Mutations in an antibody Fv designed against copper resistance protein C

A lysine held between two antibody aspartates marked the centre of the modelled site on copper resistance protein C from Gammaproteobacteria. Around it, strands and loops presented further basic residues and a small patch of methionine and valine. All structures and binding effects described here were computed, and are plausible estimates rather than measurements.

Target sequence: MKKFKTLLAIAALTVSSSLFAHGMMNGSHPQDGAMMMEPTDRVEVNFAKPMKLVSLKVVDSSGKPVSIDFKRSKEAGTSFKAMIPSLKPDAYKVHWKAMGGDGHMMKGSFVFMQH

Starting Fv: VH: DVQLQESGPSLVKPSQTLSLTCSVTGDSITNNFWSWIRKFPGNRLEYMGYVADDGKTFYNPSLKSRISITRDTSKNQYYLDLNSVTTEDTATYYCANLDLEYWGQGTLVTVSA VL: DIVLTQSPATLSVTPGNSVSLSCRASQSFSGWLHWYQQKSHESPRLLIKYTNTRASGIPSRFSGSGSGTDFTLSINSVETEDFGMYFCQQDLNSLLTFGGGTKLEIK

This is the structural model for those sequences.
Amino acid sequence: MKKFKTLLAIAALTVSSSLFAHGMMNGSHPQDGAMMMEPTDRVEVNFAKPMKLVSLKVVDSSGKPVSIDFKRSKEAGTSFKAMIPSLKPDAYKVHWKAMGGDGHMMKGSFVFMQH
Amino acid sequence: DVQLQESGPSLVKPSQTLSLTCSVTGDSITNNFWSWIRKFPGNRLEYMGYVADDGKTFYNPSLKSRISITRDTSKNQYYLDLNSVTTEDTATYYCANLDLEYWGQGTLVTVSA
Amino acid sequence: DIVLTQSPATLSVTPGNSVSLSCRASQSFSGWLHWYQQKSHESPRLLIKYTNTRASGIPSRFSGSGSGTDFTLSINSVETEDFGMYFCQQDLNSLLTFGGGTKLEIK
């Protein structure tokens, strides 16, 4: 049996949690919970206020890291992008950390599926 | 490779300030966030705080009135100052990066009269 | 604060056998949970990050799992070099907290 049904169930649960847990993130690419029918070539994180994106990590459903070209900017911004390699069909989780102007860390995750 | 090494006194008297140095090699301290952690007798770990790549700080609220984390970018070092110590501050002190991937060797500081 | 409770406090095992170490969080969070090993006279060593991602250089006999409030570190076929302390650590916000640890010792 293919894992597609399991991936959809996991994505649905995480989408609900991610929408309420993020706080400062106001968008991403892929969209949280998205089923990507075309190859995904980048990850984007968008914030409602200027933040410093401190960490960006991508893992597959088994927890194996995907190599991404993320370089931390020393300047605050509202939009951050990292290019990613060609992804195999799987469920992926993106973990991010960002620092606000007060020096406090905000953290969040979003999920997507690559078909 | 990033390496961290703690240095400072091993014995501090009560009511004095505990002062430690972390020397960082293999990266500039302006490129990362840097943490202090301590391990008490009995294996309890406590996160003390960090200094960000731009110099902003975060301190554990339980220590906020007593702790200061500073840095000297020209020496590639950052520092811990813990004021008004008591014997309950006896611990092994570690420096580390934000994600706690790279740790110093640790330094035991005993607070005793 | 998120409180992490590790059990058991001590786990005795014969080398070659497999074990599971438990970490329970006082509230549910999104899997920002990490595992560390600390052997005698050494600094803590990162084993597992984000619940189930092995850190660089960590043997495949170590694995992590869990969700919500219940997290597990598994060690398949324990080797003599694996004995020591194991800590879980949460990383949800700026204040990182650690579990009380599990001591893995030879049976």

Binder residues are labelled HC (heavy chain) or LC (light chain), and unlabelled residues belong to the target. Numbering is sequential along each chain and follows no antibody scheme. Each candidate was compared with its parent, the best design up to that point.

(1) HC Asp99Ser/LC Leu92Phe seemed, in the prediction, to hurt binding severely. In the parent, HC Asp99 in CDR-H3 formed a salt bridge with the central lysine, Lys97, while LC Leu92 only grazed Lys107. The candidate could not be placed reliably. Removing a charge partner of Lys97 was a plausible cause, although the bulkier phenylalanine may have contributed.

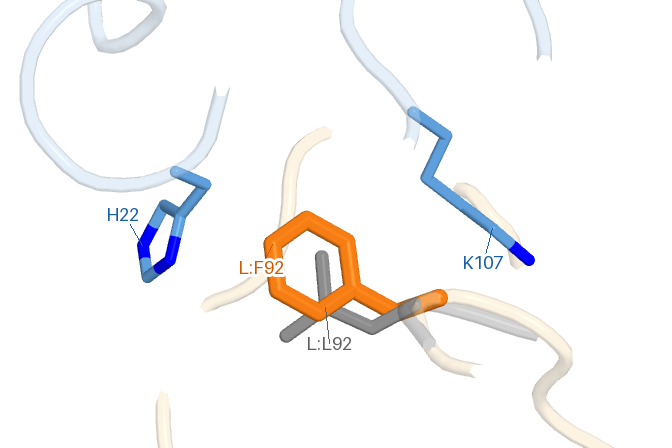
LC Leu92Phe beside His22 and Lys107, with the old side chain gray, the new one orange and target residues blue. In every panel, a dashed line is a polar contact in that particular model; the text counts only contacts that most of the models share.

(2) With HC Asp54Asn/LC Ser30Thr/LC Leu92Tyr present, the binder's hold was predicted to loosen greatly. HC Asp54 in CDR-H2 had paired with Lys52, whereas the two LC residues had made only marginal contact. No dependable pose emerged. Asparagine keeps the shape of aspartate without its charge, so the loss may have been partly electrostatic.

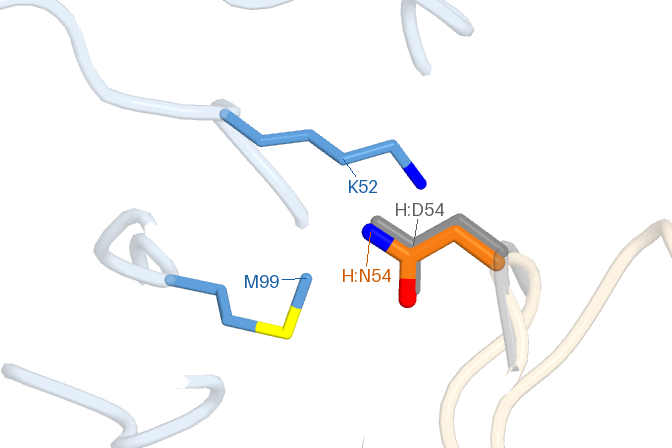
HC Asp54Asn with Lys52 and Met99.

(3) Incorporating HC Lys56Arg/LC Ser30Asp was predicted to boost affinity, and both mutations were carried forward. HC Lys56 had rested against Gly101 and Gly103. The arginine, richer in hydrogen-bond donors, bonded to the backbone of Gly100 and Gly101 and lay against Met99, despite the like charge of nearby Lys52. In CDR-L1, LC Asp30 turned a glancing contact with Lys93 into a salt bridge and hydrogen-bonded to Ser109. Either mutation could have supplied the gain.

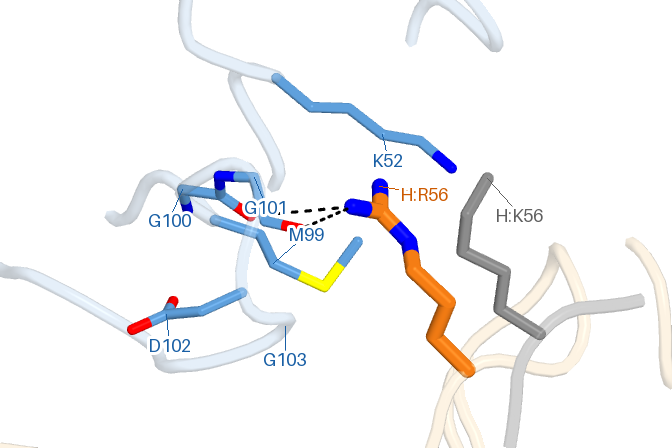
HC Lys56Arg with Lys52 and the segment from Met99 to Gly103.

(4) HC Asp53Gly/LC Tyr50Leu appeared to hurt modelled binding. Glycine removed the salt bridge from HC Asp53 to Lys52, and the leucine in CDR-L2 kept the tyrosine's contact with His95 but not with Lys57. Backbone hydrogen bonds from HC Thr30 to Lys74 and from LC Asn93 to Lys107 also disappeared, so the cost could not be assigned to one contact.

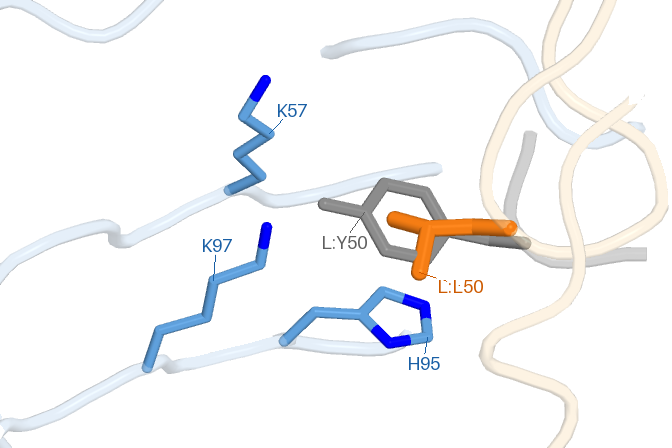
LC Tyr50Leu with Lys57, His95 and Lys97.

(5) When HC Asp99Arg/LC Tyr50Leu/LC Leu92Ala was present, the computed hold loosened sharply. No trustworthy complex was obtained, leaving the new contacts unknown. Arginine put a positive charge where HC Asp99 had paired with Lys97. Together with candidate 1, this suggested that the acid mattered, although both candidates also altered LC Leu92.

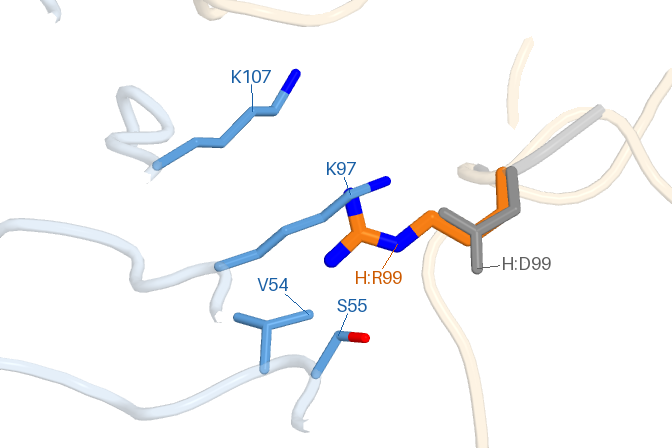
HC Asp99Arg laid onto the parent's pose, with Val54, Ser55, Lys97 and Lys107.

(6) Incorporating HC Asp53Glu/LC Leu92Gln reduced predicted affinity. The longer acid left Lys52 and paired with Arg72, while LC Gln92 reached the backbone of Phe20 with a hydrogen bond that leucine could not make. Charge was conserved, so the placement of the carboxylate beside Lys52 may have been what counted.

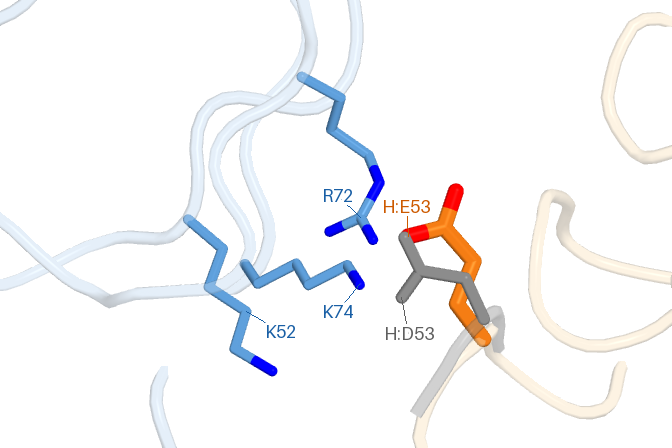
HC Asp53Glu with Lys52, Arg72 and Lys74.

(7) HC Asn32Asp/LC Tyr50Leu/LC Asp91Glu seemed to help computed binding, and this candidate became the parent. In CDR-H1, HC Asp32 formed a salt bridge with Arg72, which the asparagine had scarcely reached. In CDR-L3, LC Glu91 kept the bridge to Lys97 and the backbone hydrogen bond to Lys107, but gave up the Lys107 bridge. LC Leu50 lay against His95, and HC Asp99 gained a second partner in Lys57. The new charge pairs probably outweighed the lost one. The leucine, also present in candidates 4 and 5, was evidently tolerable in this combination.

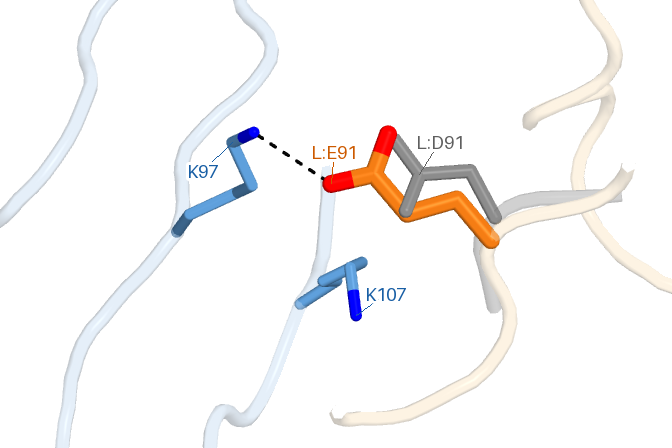
LC Asp91Glu with Lys97 and Lys107.

(8) With HC Asp54Phe/HC Arg56Asn in place, the hold was expected to loosen greatly. Phenylalanine could not replace the salt bridge to Lys52 and merely brushed that residue and Lys74. The short asparagine touched Gly103 but lost the arginine's Met99 contact and its bonds to Gly100 and Gly101. CDR-H2 thus surrendered two likely anchors at once.

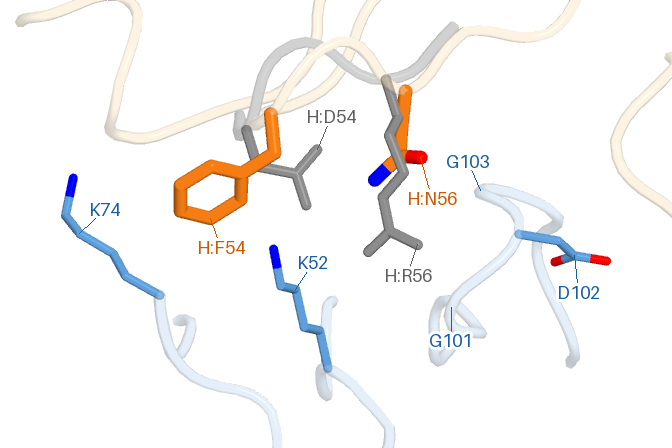
HC Asp54Phe/HC Arg56Asn near Lys52, Lys74 and Gly101 to Gly103, with the parent laid onto the new pose.

(9) Incorporating HC Tyr50His/LC Asp30Thr/LC Asn52Tyr was predicted to reduce affinity steeply. HC Tyr50 had bonded to the Gly103 backbone and leaned on Met105, LC Asp30 had engaged Lys93 and Ser109, and LC Asn52 had skimmed Ser62 and Gly63. The new pose was too uncertain to interpret, but a shorter ring and a neutral threonine would presumably have served the first two roles poorly.

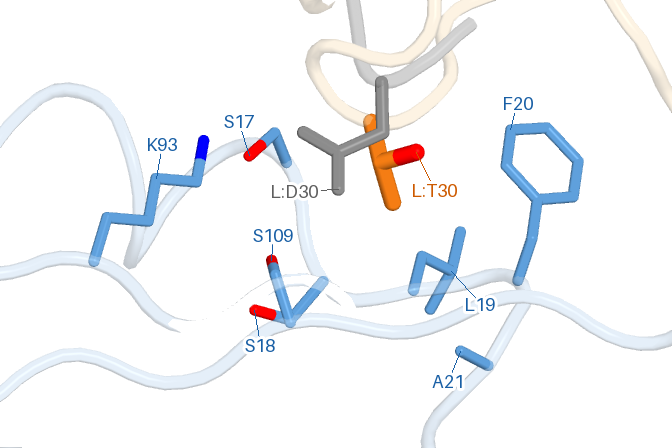
LC Asp30Thr with Lys93, Ser109 and the segment from Ser17 to Ala21.

(10) HC Thr57Ile/LC Leu33Ile appeared to hurt predicted binding badly. Neither position made lasting contact with the target before or after, so direct contacts did not explain the result. Nearby, LC Asp30 lost Lys93 and Ser109, and LC Trp32 lost Trp96. A β-branched side chain at LC position 33 may have disturbed CDR-L1.

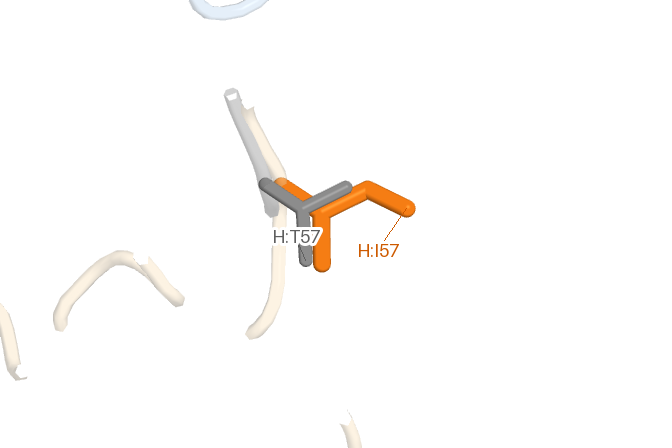
HC Thr57Ile, with no target residue close enough to be drawn.

(11) With HC Phe33Ile/LC Asn93Gly present, the modelled hold stayed about the same, and the parent was retained. Isoleucine kept Val54 but lost the ring's contacts with Met99 and Met105. LC Gly93 lacked the backbone bond to Lys107, and HC Asp99 parted from Lys57. A new hydrogen bond from HC Asn31 to Lys74 and contact between HC Arg56 and Gly103 may have compensated.

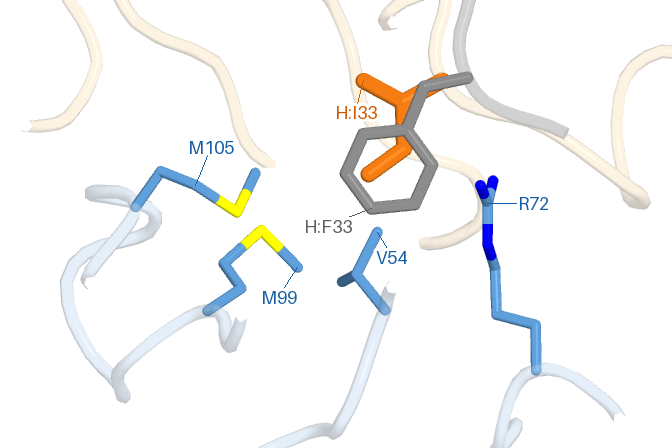
HC Phe33Ile with Val54, Arg72, Met99 and Met105.

(12) Incorporating HC Asp32Glu/LC Asn52Ser left predicted affinity essentially unaltered, and neither mutation was kept. Glutamate preserved the salt bridge to Arg72, and serine, like asparagine, only skirted Ser62 and Gly63. Arg72, a flexible side chain on a loop, apparently accommodated either length of acid.

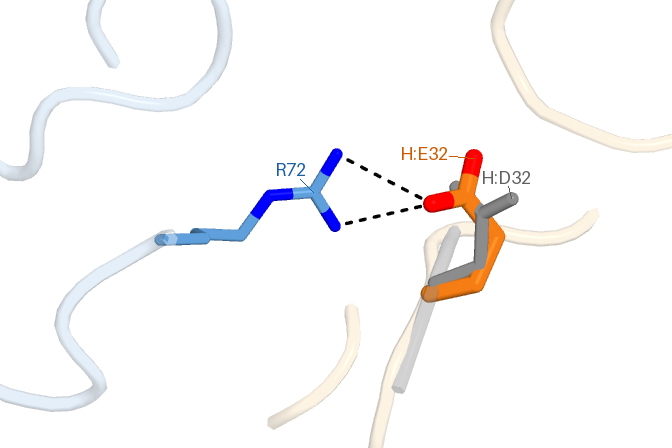
HC Asp32Glu beside Arg72, with the parent laid onto the new pose.

(13) HC Asp54Gly/LC Trp32Phe seemed to hurt computed binding. Glycine abolished a salt bridge to Lys52. The smaller LC ring still met His95, Lys97 and Lys107, but exchanged Trp96 for Gly108. Elsewhere, the HC lost hydrogen bonds to Arg72 and Gly100 and a contact with Met105, while gaining contacts with Met99 and Gly103. As in candidates 2 and 8, the missing acid was a likely contributor.

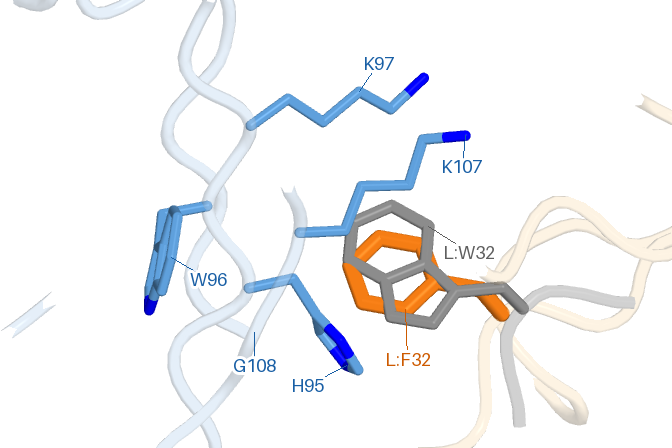
LC Trp32Phe with His95, Trp96, Lys97, Lys107 and Gly108.

(14) Once HC Asp32Glu/HC Phe58Met/LC Leu50Gly was present, the hold was predicted to loosen markedly. The glutamate kept Arg72 and the methionine met His104 more fully than the phenylalanine had, but glycine abandoned His95. The binder shifted, losing the bonds from HC Asn31 to Arg72 and HC Tyr50 to Gly103, while HC Asp99 gained a bridge to Arg72. Since the glutamate had been tolerated in candidate 12, suspicion fell on the other two mutations, particularly the gap left beside His95.

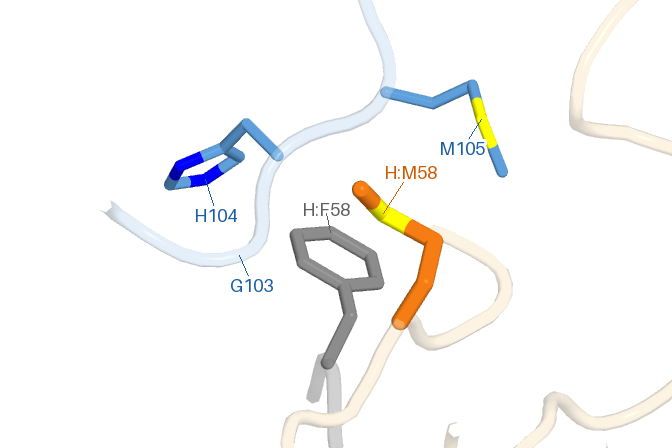
HC Phe58Met with Gly103, His104 and Met105.

(15) Incorporating HC Tyr50Thr/HC Phe58Asn greatly reduced expected affinity. The tyrosine had supplied a hydrogen bond to the Gly103 backbone and contact with Met105, and the phenylalanine had lightly touched His104. Neither replacement maintained contact with the target, probably because small polar side chains could not span the distance covered by the rings.

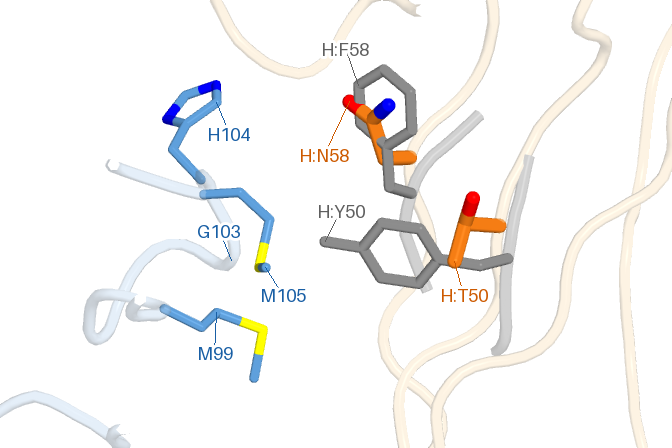
HC Tyr50Thr/HC Phe58Asn with Met99, Gly103, His104 and Met105.

(16) HC Asn31Leu/HC Asp53Thr appeared to hurt modelled binding severely. HC Leu31 retained the hydrogen bond to Arg72, which required only its backbone. HC Thr53 lost the Lys52 salt bridge and just grazed Arg72 and Met99, while HC Tyr50 slipped off Met105. The lost bridge matched candidates 4 and 6, although a hydrophobic leucine near basic residues may have added to the cost.

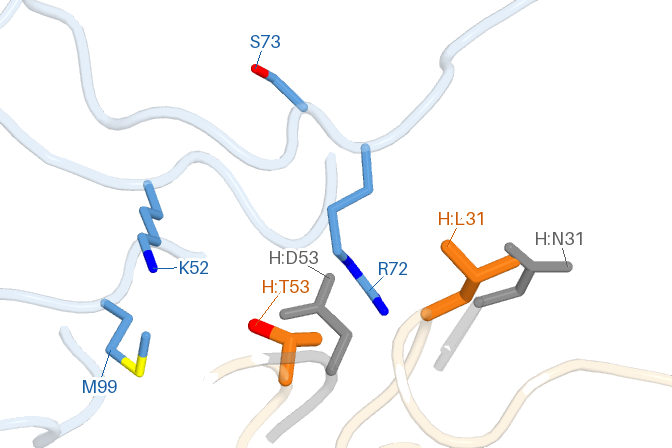
HC Asn31Leu/HC Asp53Thr with Lys52, Arg72, Ser73 and Met99.

(17) With LC Phe29Val/LC Asn93Gly present, the hold was predicted to tighten, and both mutations were carried forward. LC position 29 made no persistent target contact in either form. LC Gly93 kept the backbone bond to Lys107, while LC Ser94 lost its bond to the Met105 backbone. These contacts did not account for the gain, which may have reflected how the LC loops settled.

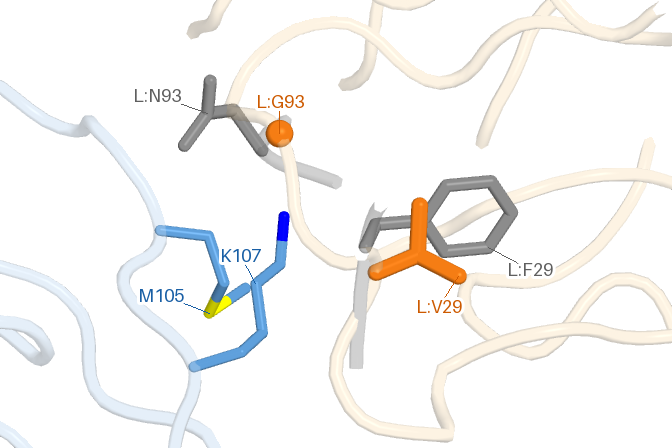
LC Phe29Val/LC Asn93Gly with Met105 and Lys107.

(18) Incorporating HC Phe33Ile/HC Arg56Lys/LC Glu91Asp reduced computed affinity. Isoleucine again lost both methionines, and lysine rested on Gly101 and Gly103 without the arginine's backbone bonds or Met99 contact. LC Asp91 still paired with Lys97, but HC Asn31 lost its bond to Arg72 and LC Asp30 its bridge to Lys93. Because the isoleucine had been tolerated in candidate 11, the two reversions were the likelier cause.

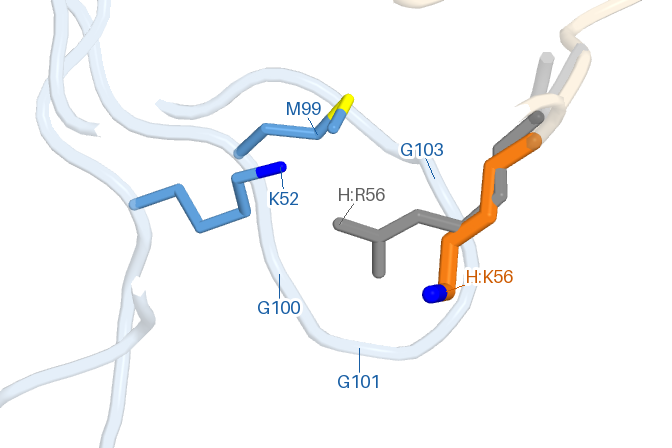
HC Arg56Lys with Lys52, Met99, Gly100, Gly101 and Gly103.

Candidate 17 was the best design overall, with a confidently modelled interface and far better predicted binding than the starting Fv. It carried HC Asn32Asp/HC Lys56Arg and LC Phe29Val/LC Ser30Asp/LC Tyr50Leu/LC Asp91Glu/LC Asn93Gly.

Final Fv: VH: DVQLQESGPSLVKPSQTLSLTCSVTGDSITNDFWSWIRKFPGNRLEYMGYVADDGRTFYNPSLKSRISITRDTSKNQYYLDLNSVTTEDTATYYCANLDLEYWGQGTLVTVSA VL: DIVLTQSPATLSVTPGNSVSLSCRASQSVDGWLHWYQQKSHESPRLLIKLTNTRASGIPSRFSGSGSGTDFTLSINSVETEDFGMYFCQQELGSLLTFGGGTKLEIK

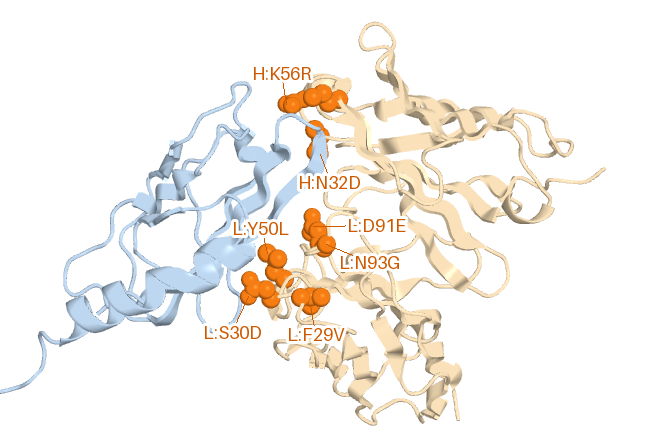
The final complex, with the target pale blue, the binder pale orange and side chains that differ from the start as orange spheres.

No mutation was tested alone, so preferences at single positions remained inferences. Above all, the predictions favored acids facing the target's basic residues: HC Asp53 and HC Asp54 at Lys52, HC Asp99 at Lys57 and Lys97, LC Glu91 at Lys97, LC Asp30 at Lys93, and either acid at HC position 32 for Arg72. They also favored long side chains able to hydrogen-bond to the backbone from Gly100 to Gly103, namely HC Arg56 and HC Tyr50. Packing came from LC Trp32 across His95 to Lys97, LC Leu50 on His95, HC Phe58 on His104, and a hydrophobic residue at HC position 33 on Val54. The predictions disfavored removing or reversing the acidic charges, lengthening HC Asp53, and shrinking HC Tyr50, HC Phe58 or LC Leu50. They also argued against assuming that positions without target contacts, such as HC Thr57 and LC Leu33, could be changed freely.